The starting design was a 77-residue minibinder that sat against a dienelactone hydrolase family protein from Pseudomonas, pairing its third strand with a target strand and resting its helix on a neighbouring target helix.

Target sequence: SRGPHRPRRFPGRSFHGTLDTPDPAHARNIKGAVLVLDGASDPLVPREQLPAFAREMTDAGVDWQLTSYGGAVHSFTDPNAKVPGKMHYDARTSRRAFQAMDDLLAEVFA

Starting design: MRKLRPDPALPALGGLGLMNFRDRAAGVAVRDDDDPDRVVIIIFPIPYDPDRTPEEIERDAERLLREVLRRRRRRAA

A model of the two together, with the target as the first chain:
Amino acid sequence: SRGPHRPRRFPGRSFHGTLDTPDPAHARNIKGAVLVLDGASDPLVPREQLPAFAREMTDAGVDWQLTSYGGAVHSFTDPNAKVPGKMHYDARTSRRAFQAMDDLLAEVFA
Amino acid sequence: MRKLRPDPALPALGGLGLMNFRDRAAGVAVRDDDDPDRVVIIIFPIPYDPDRTPEEIERDAERLLREVLRRRRRRAA
């Protein structure tokens, strides 16, 4: 019989303060299109994470895209972010990032 | 117009292992209720921060979801 095997909700499970085990099976469970919108000057995101992500997505056969926005730091889409060089709103970059999102949503859900 | 819903299976993305985005990403999965294989997942990478709570992460994701839905309504007009 069919249980309601909805996409898994993550009730109460947390990975606070623990490193996740690298597990290619998690990436293979990803269905659909993935879009990552990165601030290229974000001092809180080590740059080596991006090629590692790309490799993992590619190895898992995921439909993925990644865009790095030059000059943008952490929280560049949040109008309330006002810590220069660390977490700061960037109106032009925010518009570009959300445009990329809108384009993908329009394509997939047309 | 089809209703889009968040997909809490985002832990699979946060548990990608390579970036550990699940606890530190503001991300939203949007899918078609009539075709659950049509999913879009939007991620803003967030670094590891042991002081972030699950509530803060959920709030960021909810803000993103509201913006996604708002923008989709504007484009449908």

All structures and binding outcomes described here were computed, not measured. Binder V39, I41 and I43 made backbone hydrogen bonds with target A33, L35 and L37. Alongside, binder V30, V40, I42 and V68 covered a hydrophobic patch that included target M101, L105 and F109, while binder R71 and R75 formed salt bridges with target D102. Each trial altered the best design so far, called the parent sequence.

The first trial, G17S, was predicted to be neutral. Neither glycine nor serine at this loop position kept a contact with the target. The pose shifted, bringing binder F21 against target L19 and parting binder R72 from target F109.

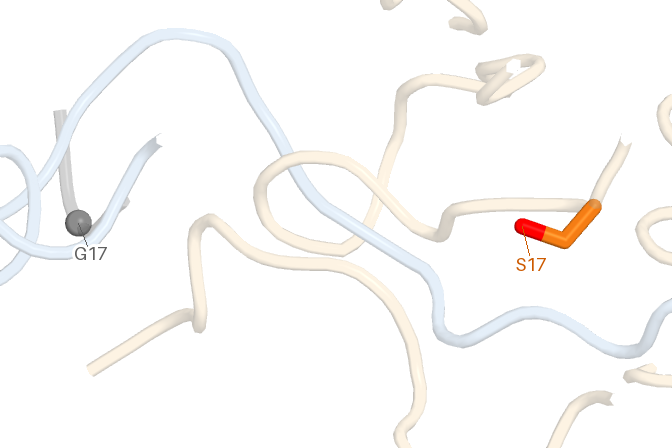
G17S, with the old binder laid onto the new pose, the old residue gray and the new orange; target residues, blue in close-ups, are too distant to appear here. In every panel, a dashed line is a polar contact in that particular model; the text goes by what most predictions agree on, which may be fewer bonds.

V68A lowered the predicted affinity. The valine, in the binder's helix, had rested on target M101, and the variant could not be placed with confidence. Alanine may have been too short to cover the methionine.

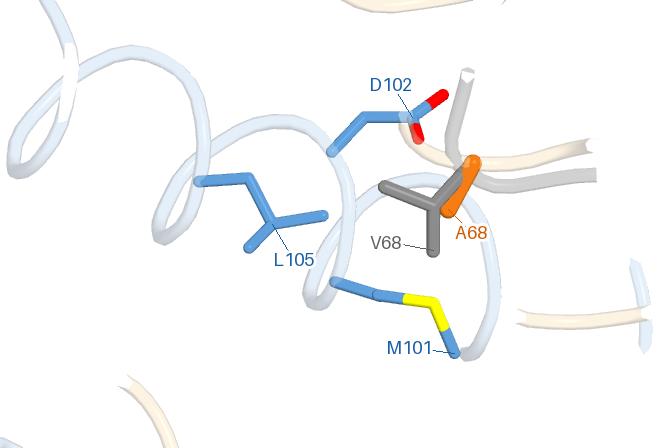
V68A beside target M101, D102 and L105.

With A9Q, predicted affinity was essentially unchanged. This loop residue made no lasting contact before or after, although the binder moved and its F21 met target Q49.

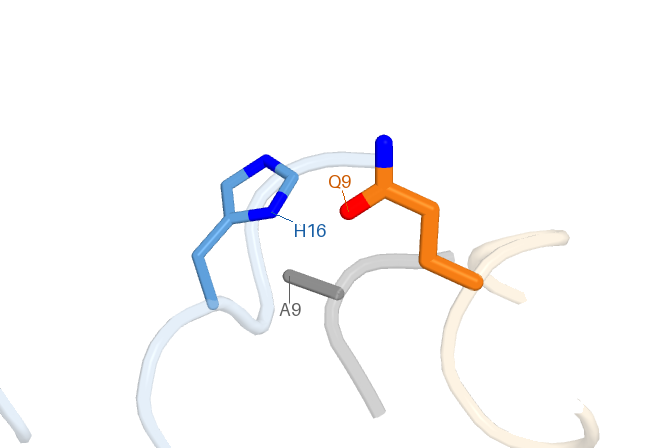
A9Q and target H16, with the old binder laid onto the new pose.

Together, L18E, I42M and F44Y were computed to be unfavorable. Binder L18, in a loop, had no stable partner, but on the third strand I42 had touched target L35 and M101, and binder F44 had lain against target L37, F76 and T77. A flexible methionine or an added hydroxyl might fit this largely nonpolar surface poorly, but no reliable pose emerged and no single change could be blamed.

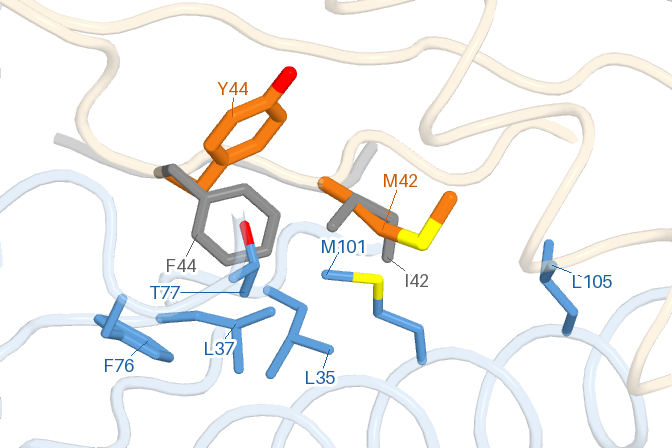
I42M and F44Y among target L35, L37, F76, T77 and M101.

L16F left the design about as likely to bind, by the model. Where the loop leucine had been unengaged, phenylalanine reached target I30 and F53 in a shifted pose. The added hydrophobic contact brought no evident advantage and was not kept.

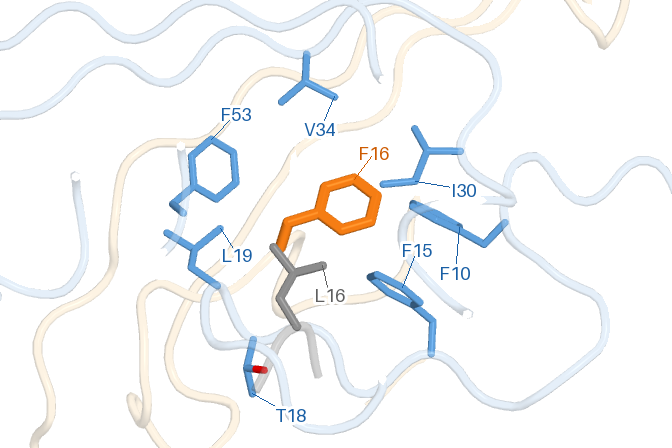
L16F near target F15, L19, I30 and F53, with the old binder laid onto the new pose.

The combination of F44I, E58A and V68A was predicted to be deleterious. It removed the strand's aromatic ring from target L37, F76 and T77 and shortened the helix side chain facing target M101; binder E58, also helical, had held no contact. The resulting pose was uncertain. Because V68A had been unfavorable alone, this trial said little about the other two changes.

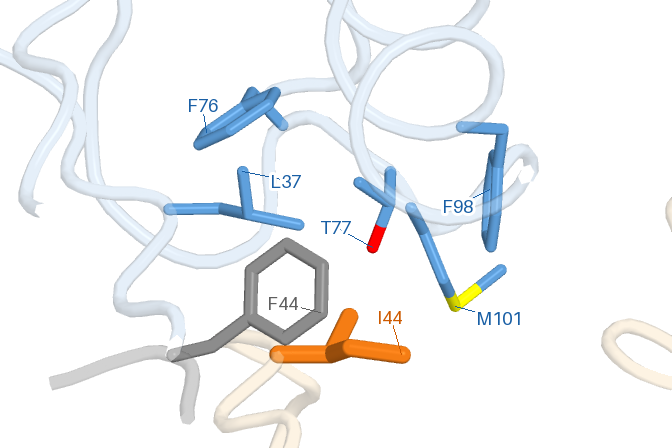
F44I with target L37, F76, T77, F98 and M101.

Predicted affinity was lower with V30A. From the binder's second strand, the valine had contacted target L105 and F109. Losing two methyl groups plausibly left that patch underfilled, though the variant's position was too uncertain to confirm this.

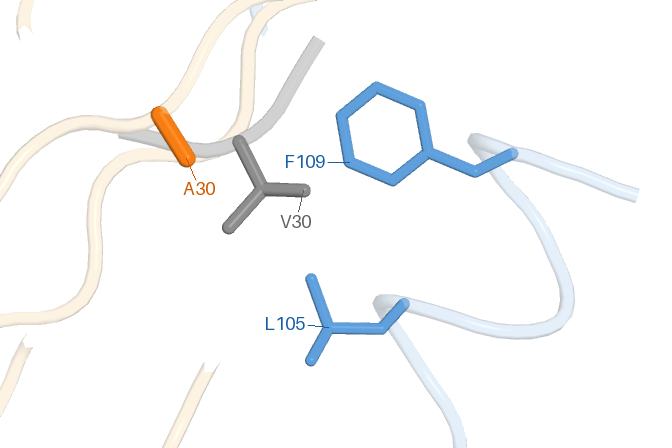
V30A facing target L105 and F109.

M19H, R38E and R75L were jointly computed to be neutral. On the first strand, histidine grazed target T18, L19 and T21, where methionine had made no regular contact. Binder R38, in a loop, had hydrogen-bonded to the backbone of target V108 and A110, whereas glutamate merely brushed target V108 and F109. In the helix, leucine traded the salt bridge to target D102 for packing against target D102, L105 and A106. The shifted binder also gained backbone hydrogen bonds from its G27 and A29 to target F15 and R13, so gains may have offset losses.

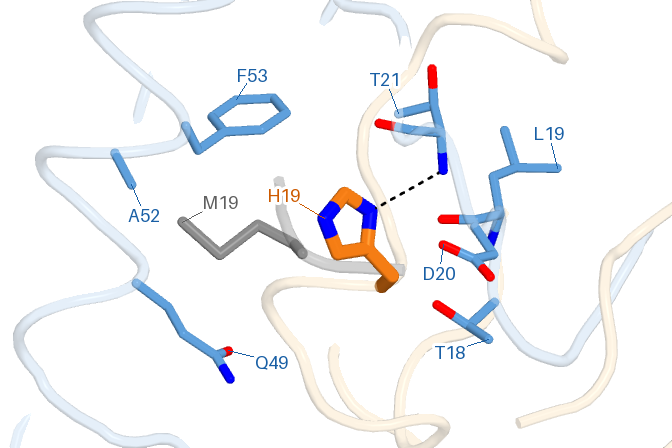
M19H near target T18, L19, T21 and F53.

V40I made the design less likely to bind, by the model. This third-strand valine had nestled among target L104, L105, V108 and F109, and the variant had no dependable pose. Since isoleucine is also hydrophobic and only one carbon larger, the site probably had little spare room.

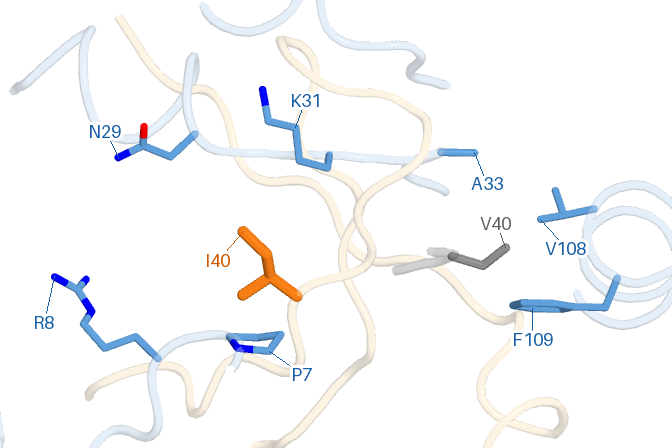
V40I near target A33, V108 and F109, with the variant laid onto the earlier design's pose.

A trial of D32P, F44A and R75A gave a lower predicted affinity. Binder loop residue D32 had touched target F109, the strand's phenylalanine had covered target L37, F76 and T77, and the helix's arginine had paired with target D102. A stiffened loop, a lost ring or a lost charge could each have contributed, and the model could not place the variant securely.

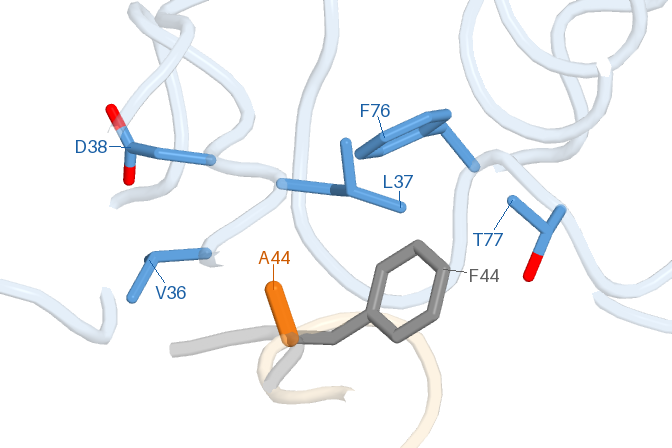
F44A with target V36, L37, D38, F76 and T77.

G17H, V39H and P45Y together left predicted affinity about level. The previously unengaged loop position reached target P7. On the third strand, H39 kept the backbone pairing with target A33, leaned on target K31 and G32, and hydrogen-bonded to the latter's backbone, while binder Y45 contacted target H74 instead of V36 and D38. As the pose moved, binder D37 met target K31 and binder D32 left target F109. The starting design remained the parent sequence.

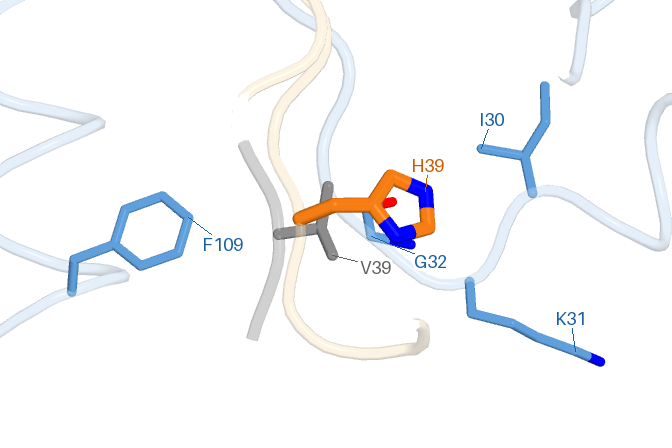
V39H beside target I30, K31, G32 and F109.

I43A was computed to be favorable and entered the parent sequence. Alanine retained the third strand's backbone hydrogen bonds to target L35 and L37 but gave up packing against target V36. The binder shifted, so that its R24 lay against target Q49 and F53, with a backbone hydrogen bond to the glutamine, while binder R75 lost its packing against target D102. The smaller side chain may have let the binder settle differently without disturbing the strand pairing.

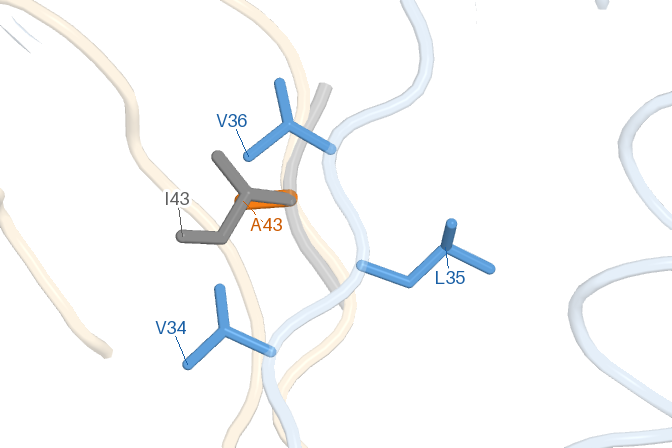
I43A opposite target V34, L35 and V36.

On that background, G15P, F21L and R72L gave a much higher predicted affinity, and all three were carried forward. The loop proline skimmed target R9 and P11, where glycine had held no contact. On the first strand, L21 retained target I30 but lost the phenylalanine's contacts with target F53 and M57. In the helix, L72 only grazed target L105, whereas arginine had rested on target F109. In the new pose, binder L4 reached target L105 and F109, and binder R22 met target A27. The benefit may have come from this repositioning, but the trial did not separate the changes.

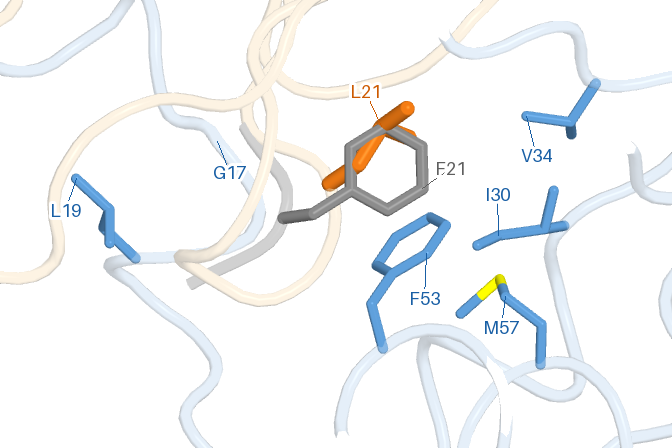
F21L among target L19, I30, V34, F53 and M57.

P15M was predicted to be neutral. The loop's faint contact moved from target R9 and P11 to target G12. Binder L18 gained target L19 and binder R22 bonded to the backbone of target P24, while binder R24 and R71 lost target A52 and M101, respectively. The parent sequence kept its proline.

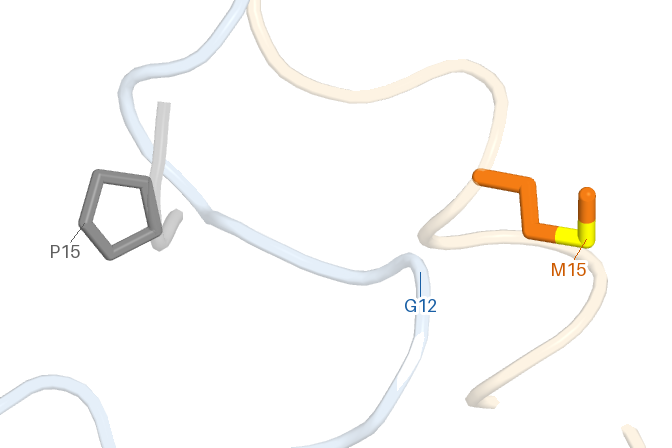
P15M and target G12, with the old binder laid onto the new pose.

R2M was computed to be unfavorable. Neither residue at this loop position held a target contact, so local contacts did not explain the result. The pose shifted, however, taking binder L4 off target L105 and F109 and binder V30 off target L105. These losses perhaps outweighed a new salt bridge from binder R63 to target D78 and added packing by binder L72 and R75.

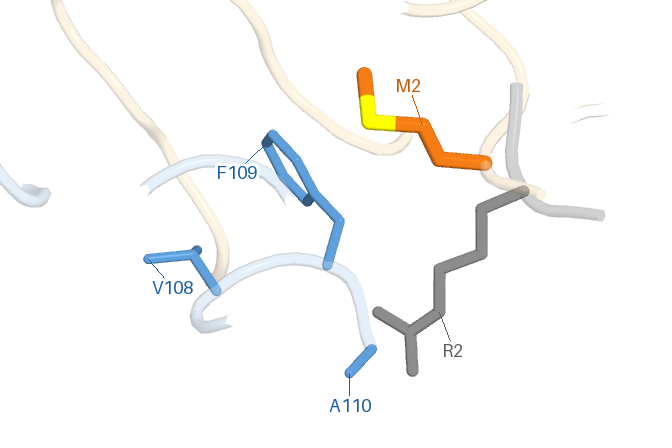
R2M with target V108, F109 and A110.

The reversion P15G made no appreciable difference to predicted affinity. Glycine gave up the light contacts with target R9 and P11, and binder L4 slipped off target L105 as the pose moved. Proline thus appeared dispensable, suggesting that the earlier large gain came from F21L, R72L or both.

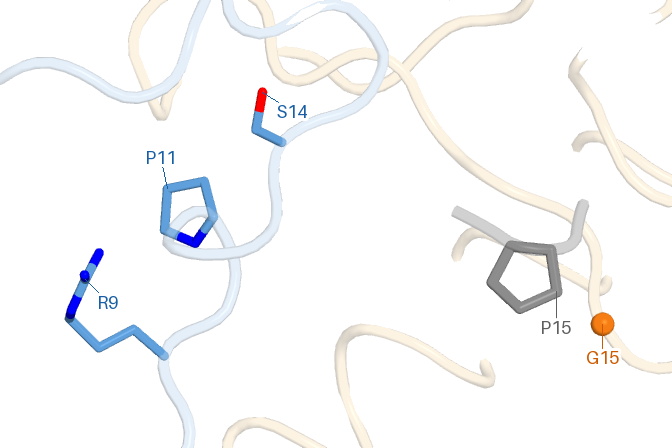
P15G near target R9, P11 and S14.

The best design carried G15P, F21L, I43A and R72L. Its interface was modelled with confidence, and its predicted affinity was far higher than that of the starting design.

Final sequence: MRKLRPDPALPALGPLGLMNLRDRAAGVAVRDDDDPDRVVIIAFPIPYDPDRTPEEIERDAERLLREVLRRLRRRAA

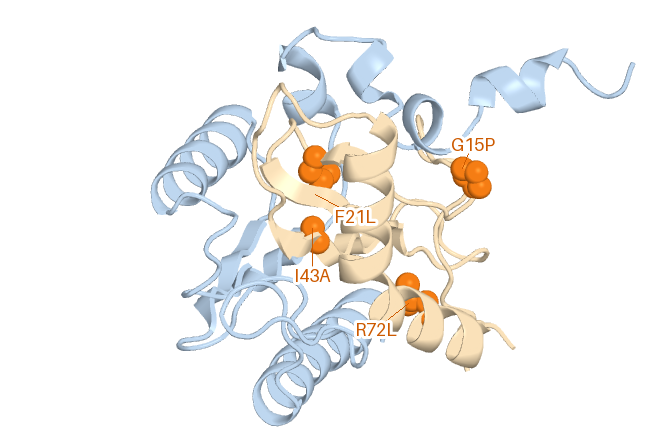
The whole final complex, with the target pale blue, the binder pale orange and side chains that differ from the start as orange spheres.

Overall, the predictions favored a binder that paired its backbone at positions 39, 41 and 43 with target A33, L35 and L37, with alanine preferred over isoleucine at 43. They favored hydrophobic cover of the target helix from F98 to F109, supplied by binder L4, V30, V40, I42 and V68, and leucines at binder positions 21 and 72, which were tested only together. Salt bridges from binder R22 and R24 to target E56, and from binder R75 to target D102, accompanied this core, though none was tested alone. Binder loop positions 9, 15, 16 and 17 tolerated the substitutions tried. By the model, the changes to avoid were shrinking binder V30 or V68, enlarging V40, replacing R2 with methionine and, less certainly, altering F44, which was changed only alongside other residues.